# An antibody against the helical face of an importin domain

The antibody in this study covers two neighbouring helices and a nearby loop on an importin N-terminal domain-containing protein from Rozella allomycis. The surface mixes glutamates and lysines with small hydrophobic side chains, a tryptophan and a tyrosine. Nothing here was made or assayed, so every structure and outcome is computed.

Target sequence: MEKVLEALQVLYFSSDNSEKRKANKWLESFQTTKNAWTIVDMILSNNSYGPEPLLFAAQTLRKKAREGVC

Starting antibody Fv: VH: QVQLVQSGGEVKKPGASVKVSCKASGYGATLDDVSWVRQAPGQGLEWMGWINAYLDITKYAQKVQGRVSMTIDTHTSTANMELRSLRSDDTAVYYCAKVELLRAGWLVFKVLDVWGQGTTVTVSS VL: DVVMTQSPLSLPVTLGQPASISCRSSQSLLLNNEVNVLSWFQQRPGQSPRRLIYKGSTRASGVPDRFSGSGSGTDFTLKISRVEAEDVGVYYCMQSFQLPYTFGGGTKVEIK

Numbering runs sequentially along each chain. Each mutant is built on, and compared with, the best design so far, called the incumbent.

## CDR-H2 and the light chain

Problem: Heavy-chain Lys59 forms a salt bridge with the target's Glu19. What does Lys59→Arg do?

Solution: The change is predicted to be harmless, and the incumbent stays. Arginine makes the same bridge, so either positive side chain seems to serve.

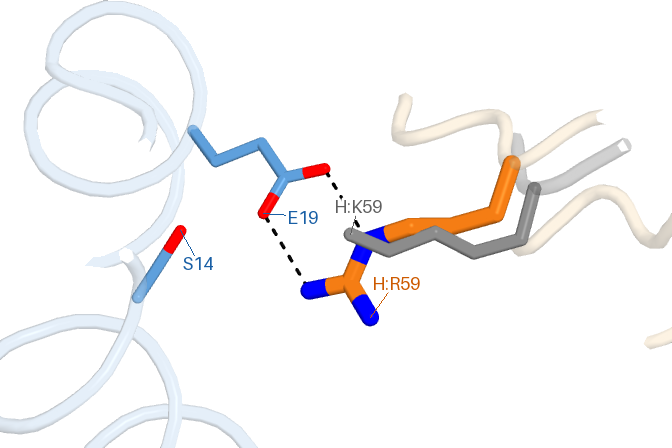
Heavy-chain Lys59→Arg near target Ser14 and Glu19, with the old side chain gray, the new one orange and the target's residues blue. Only one of the repeated predictions is pictured each time, with dashes for its possible hydrogen bonds; some don't hold up in repeat predictions, and the text doesn't count them.

Problem: Heavy-chain Ile57 rests against target Val10 and Glu19. How does Ile57→Glu fare?

Solution: By the model, this mutant is less likely to bind. The packing disappears, and the new carboxylate lies near target Glu6 and Glu19, which probably repel it.

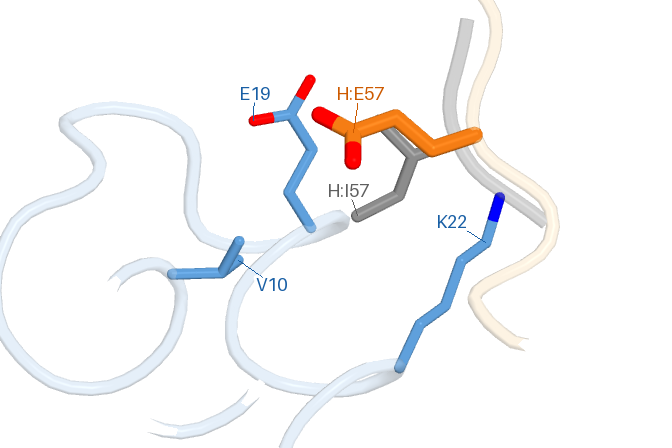
Heavy-chain Ile57→Glu with target Val10, Glu19 and Lys22.

Problem: Light-chain Phe97, in CDR-L3, has no lasting contact with the target. Does Phe97→Leu matter?

Solution: Predicted binding is about the same, and the change is not kept. Leucine makes no steady contact either.

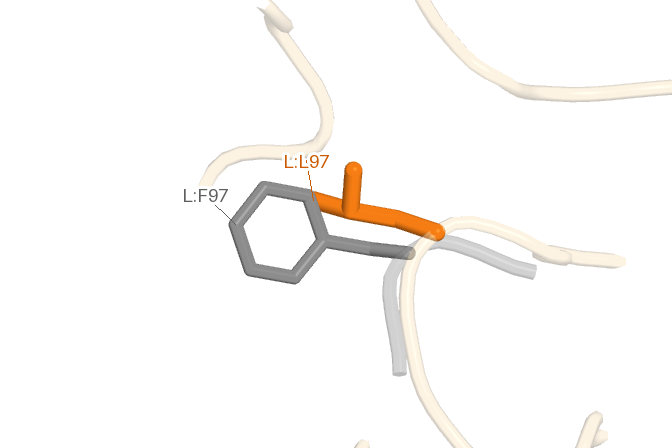
Light-chain Phe97→Leu, with no target residue close enough to draw.

## CDR-H2 and CDR-H3 across the helices

Problem: Heavy-chain Tyr54 lies against target Lys3 and Glu6 and hydrogen-bonds to the latter, while heavy-chain Leu55 touches target Glu6, Ala7 and Trp26. What follows from Tyr54→Arg/Leu55→Gln?

Solution: The pair is predicted to be very harmful, and the model cannot place the antibody with confidence. Losing an aromatic ring and a hydrophobic side chain may strip away essential packing, though their shares cannot be separated.

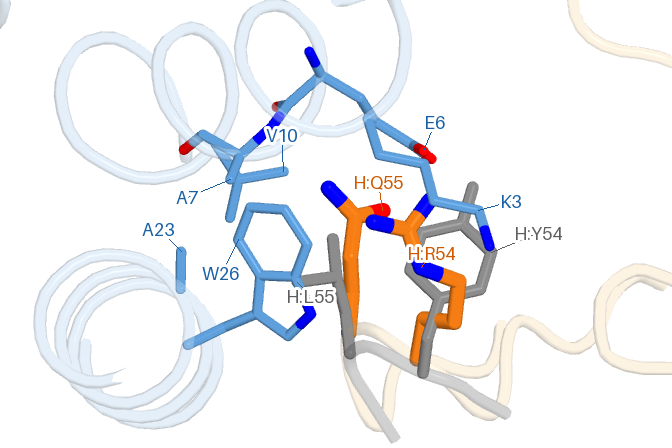
Heavy-chain Tyr54→Arg/Leu55→Gln, laid onto the incumbent's pose, with target Lys3, Glu6, Ala7 and Trp26.

Problem: Heavy-chain Asp56 holds target Lys22 through packing, a salt bridge and a backbone hydrogen bond. Heavy-chain Lys110 pairs with target Glu6. What about Asp56→Trp/Lys110→Trp?

Solution: Binding becomes far less likely in the model, and no reliable pose emerges. Two charge pairs give way to bulky neutral rings, and either substitution could be responsible.

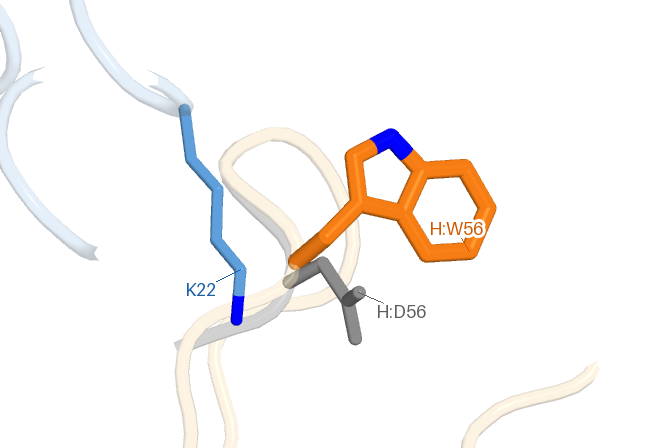
Heavy-chain Asp56→Trp with target Lys22.

Problem: Heavy-chain Val108 sits against target Glu2, Leu5 and Glu6, and heavy-chain Ile57 against target Val10 and Glu19. What is the effect of Ile57→Phe/Val108→Gln?

Solution: The model rates this mutant far less likely to bind and leaves its position uncertain. Phenylalanine may be too large, or glutamine too polar beside target Leu5, but there are no dependable contacts to check.

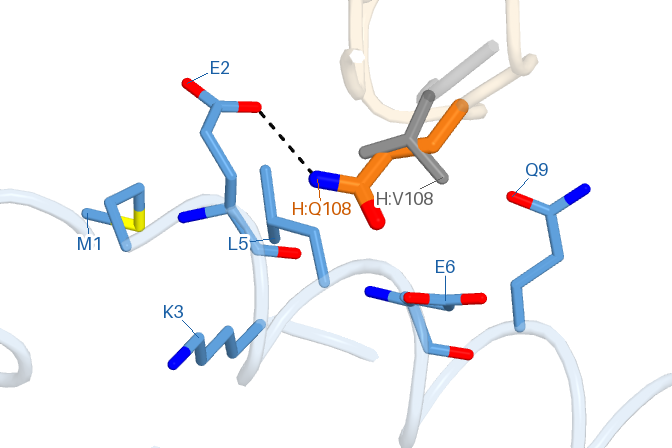
Heavy-chain Val108→Gln with target Glu2, Leu5, Glu6 and Gln9.

Problem: Heavy-chain Leu101 packs against target Glu2, Lys3 and Glu6, and heavy-chain Leu55 against target Glu6, Ala7 and Trp26. How does Leu55→Gln/Leu101→Ile compare?

Solution: It is predicted to do great harm, again without a trustworthy pose. Both mutants carrying Gln55 fare badly, which suggests a need for hydrophobic packing there, although isoleucine's different branching could contribute.

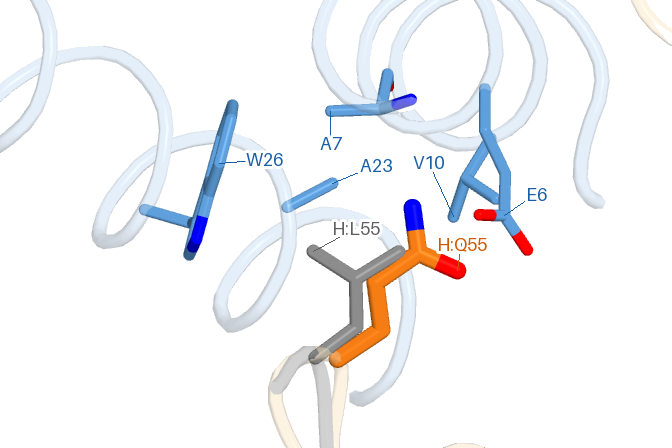
Heavy-chain Leu55→Gln, laid onto the incumbent's pose, with target Glu6, Ala7 and Trp26.

## Around CDR-H1 and the target's loop

Problem: Heavy-chain Thr30 makes no steady target contact. What does Thr30→Gly do?

Solution: The predicted effect is neutral, so the starting design remains the incumbent. Glycine also stays clear of the target. Heavy-chain Tyr54 gains packing on target Trp26, with no evident benefit.

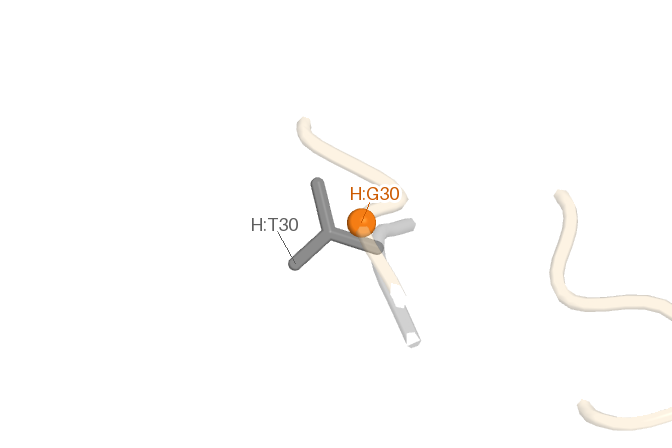
Heavy-chain Thr30→Gly, with no target residue close enough to draw.

Problem: Heavy-chain Asn52 hydrogen-bonds to target Glu6, and heavy-chain Asp56 bridges to target Lys22. What happens with Asn52→Pro/Asp56→Tyr?

Solution: The combination is predicted to be harmful. Pro52 makes no steady contact, and Tyr56 keeps only the backbone hydrogen bond to target Lys22. Heavy-chain Tyr54 and Ile57 pick up contacts, but Leu55 slips off target Glu6 and Ala7, and Ile57 off target Val10. The loop seems to settle into a poorer fit.

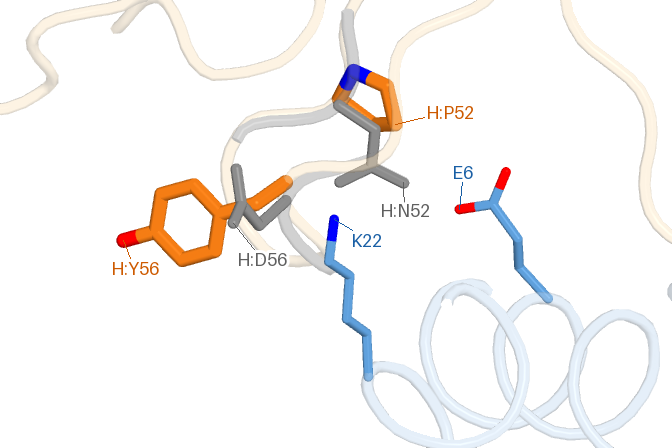
Heavy-chain Asn52→Pro/Asp56→Tyr with target Glu6 and Lys22.

Problem: Heavy-chain Arg103 touches target Met1, forms a salt bridge with target Glu2 and hydrogen-bonds to target Tyr49. Heavy-chain Thr30 has no steady partner. How does Thr30→Pro/Arg103→Ala fare?

Solution: The model finds it about as likely to bind, and the incumbent stands. Pro30 gains no contact, and Ala103 only grazes target Glu2 and Leu5. The arginine's interactions appear dispensable, unless the proline compensates.

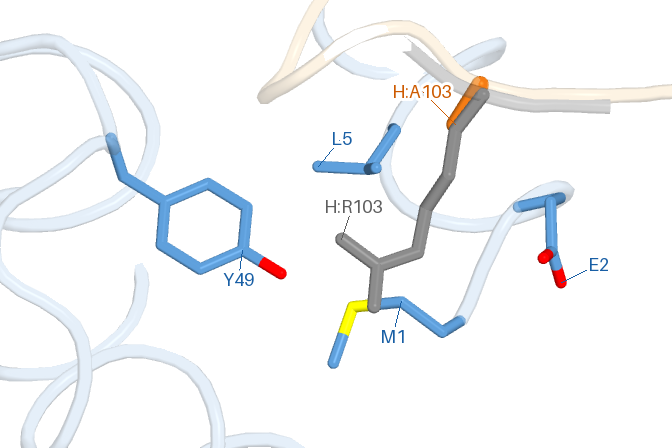
Heavy-chain Arg103→Ala with target Met1, Glu2, Leu5 and Tyr49.

Problem: Heavy-chain Asp33 sits near the like-charged target Glu6, and heavy-chain Trp106 lies on target Tyr49 and Gly50. What comes of Asp33→Tyr/Trp106→Asp?

Solution: This mutant is more likely to bind, by the model, and becomes the incumbent. Tyr33 packs against target Glu6 and hydrogen-bonds to it. Asp106 still touches target Tyr49 and bonds to the backbone of Gly50. Heavy-chain Tyr54 gains contacts with target Trp26 and the Lys3 backbone, while heavy-chain Arg103 loses its salt bridge. Replacing repulsion with a hydrogen bond is a plausible explanation, but neither change is tried alone.

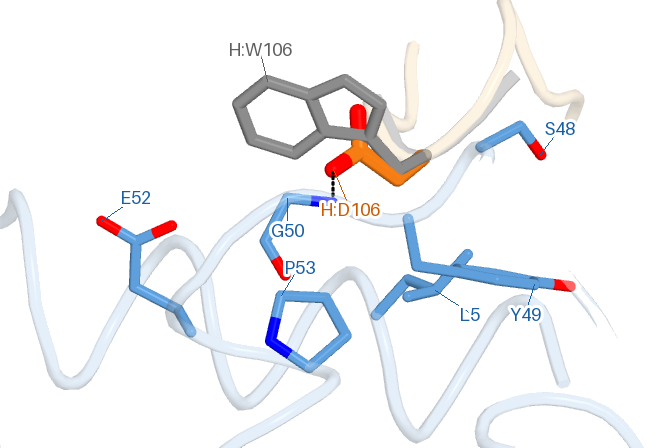
Heavy-chain Trp106→Asp with target Tyr49, Gly50 and Pro53.

## CDR-H3 and the residues around target Glu6

Problem: Heavy-chain Val108 now packs on target Glu2, Leu5 and Glu6, with a backbone hydrogen bond to target Gln9. Does Val108→Ile make a difference?

Solution: It is predicted to be harmless, and valine stays. The contacts are the same, so the extra carbon apparently fits without adding anything.

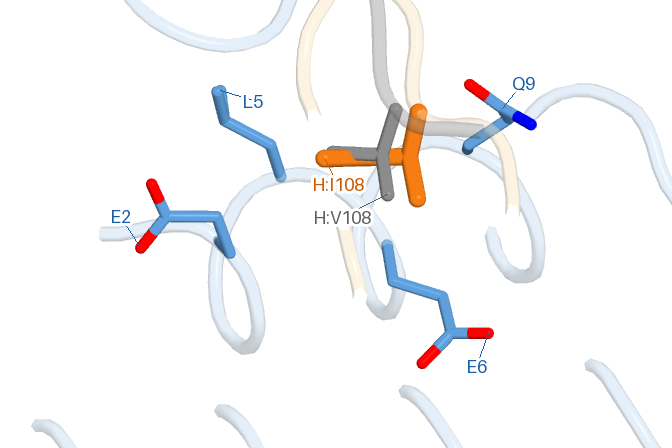
Heavy-chain Val108→Ile with target Glu2, Leu5, Glu6 and Gln9.

Problem: Heavy-chain Asp106 meets target Tyr49 and the Gly50 backbone. What about Asp106→Glu?

Solution: The modelled chance of binding barely moves, so aspartate is retained. Glutamate keeps both contacts and reaches target Pro53, but also approaches target Glu52. The added packing and repulsion may cancel.

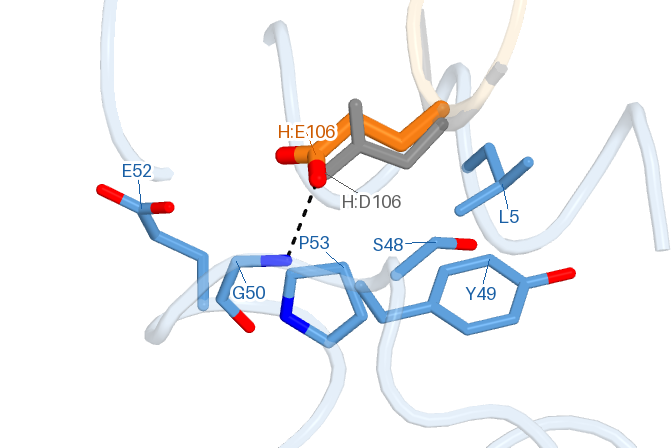
Heavy-chain Asp106→Glu with target Tyr49, Gly50, Glu52 and Pro53.

Problem: Heavy-chain Asn52 hydrogen-bonds to target Glu6, and heavy-chain Leu55 covers target Ala7 and Trp26. What does Asn52→Asp/Leu55→Ser do?

Solution: By the model, binding is much less likely. Both new residues engage target Lys3, but Asp52 sits near target Glu6 and the leucine's packing is gone. Heavy-chain Asp32 loses its salt bridge to target Lys3, and heavy-chain Tyr54 loses both hydrogen bonds. The new polar contacts probably cannot repay these losses.

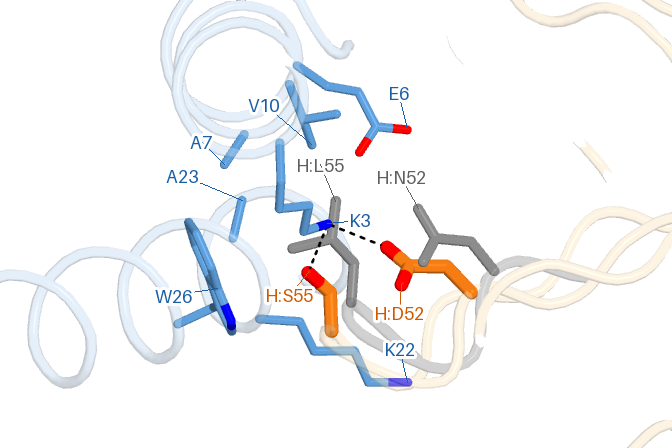
Heavy-chain Asn52→Asp/Leu55→Ser with target Lys3, Glu6, Ala7 and Trp26.

Problem: Heavy-chain Gly105 just brushes target Leu5. How does Gly105→Arg compare?

Solution: The prediction is essentially unchanged, and glycine remains. Arginine only skims target Leu5, Ser48 and Tyr49, suggesting a peripheral position. Heavy-chain Arg103 regains its bridge to target Glu2 but stops packing on Leu5.

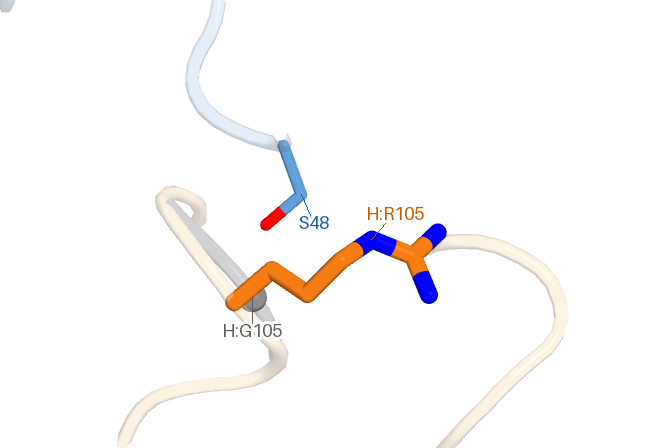
Heavy-chain Gly105→Arg with target Ser48.

Problem: Heavy-chain Tyr33 packs on and hydrogen-bonds to target Glu6, while heavy-chain Val108 contacts target Glu2, Leu5, Glu6 and Gln9. What is the effect of Tyr33→Arg/Val108→His?

Solution: The model predicts severe harm. Arg33 forms a salt bridge with target Glu6 and His108 adds a hydrogen bond to target Gln9, yet position 108 no longer packs on target Glu2 or Leu5. Heavy-chain Asp56 also stops packing on target Lys22. Close packing may matter more here than extra polar bonds, though the blame cannot be divided.

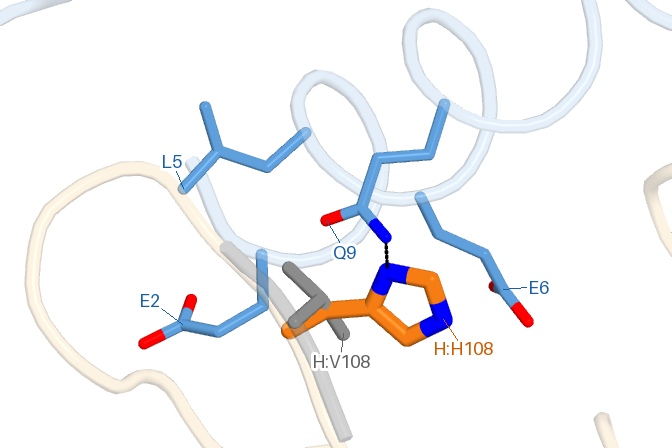
Heavy-chain Val108→His with target Glu2, Leu5, Glu6 and Gln9.

Problem: Heavy-chain Leu107 makes only glancing contact with target Gln9. Does Leu107→His matter?

Solution: The change is predicted to be harmless and is not adopted. Histidine has no steady contact, and there was probably little to lose.

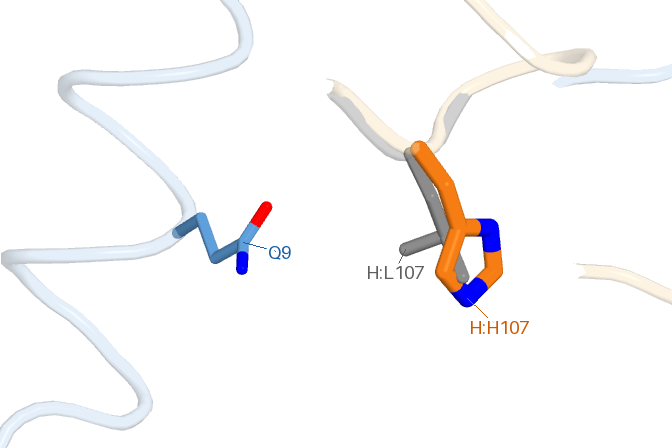
Heavy-chain Leu107→His with target Gln9.

Problem: Heavy-chain Val108 rests on target Glu2, Leu5 and Glu6 and bonds through its backbone to target Gln9. What does Val108→Pro do?

Solution: Proline is predicted to be helpful, and this mutant becomes the incumbent. It packs on target Leu5, Glu6 and Gln9, giving up the backbone hydrogen bond and the Glu2 contact, while heavy-chain Arg103 recovers its bridge to target Glu2. The ring may steady the loop while preserving nonpolar contact with target Leu5.

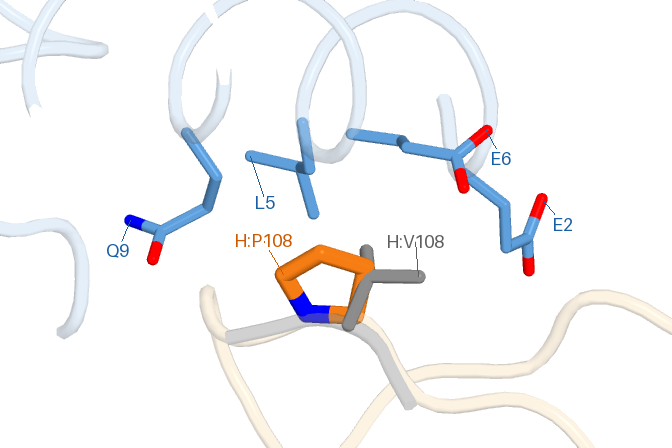
Heavy-chain Val108→Pro with target Glu2, Leu5, Glu6 and Gln9.

## The whole interface

The best design carries heavy-chain Asp33→Tyr/Trp106→Asp/Val108→Pro. By the model, it is far more likely to bind than the starting antibody, and its interface is confidently predicted.

Final antibody Fv: VH: QVQLVQSGGEVKKPGASVKVSCKASGYGATLDYVSWVRQAPGQGLEWMGWINAYLDITKYAQKVQGRVSMTIDTHTSTANMELRSLRSDDTAVYYCAKVELLRAGDLPFKVLDVWGQGTTVTVSS VL: DVVMTQSPLSLPVTLGQPASISCRSSQSLLLNNEVNVLSWFQQRPGQSPRRLIYKGSTRASGVPDRFSGSGSGTDFTLKISRVEAEDVGVYYCMQSFQLPYTFGGGTKVEIK

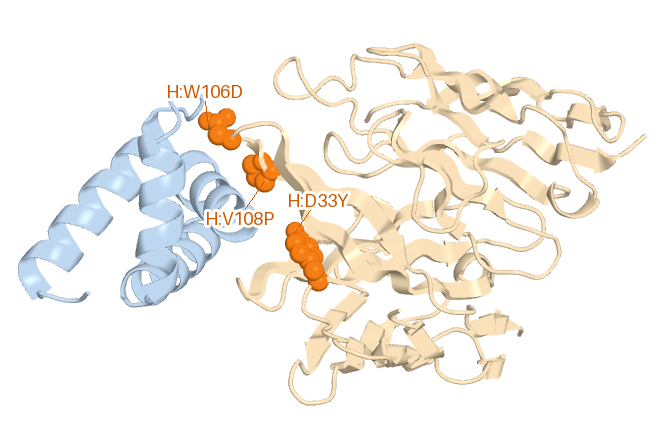
The final complex, with the target pale blue, the antibody pale orange and side chains that differ from the start as orange spheres.

The predictions favor a heavy-chain interface centred on target Glu6, with hydrogen bonds from heavy-chain Tyr33, Asn52 and Tyr54 and a salt bridge from Lys110. Around it, they favor nonpolar side chains on the heavy chain: Leu55 over target Ala7 and Trp26, Ile57 over target Val10, Leu101 along the first helix, and proline at 108 over target Leu5, ahead of valine or isoleucine.

Complementary charges flank this core. Heavy-chain Asp32 meets target Lys3, heavy-chain Asp56 meets target Lys22, and lysine or arginine at heavy-chain 59 meets target Glu19. Either acidic residue at heavy-chain 106 suits the target's loop, while heavy-chain 30, 103, 105 and 107 and light-chain 97 tolerate the changes tried.

The predictions argue against acidic side chains near target Glu6, polar replacements at heavy-chain 55 or 108, and aromatic replacements for heavy-chain Asp56 or Lys110. Most of those warnings come from paired changes, so they are firmer for the combinations than for any one position.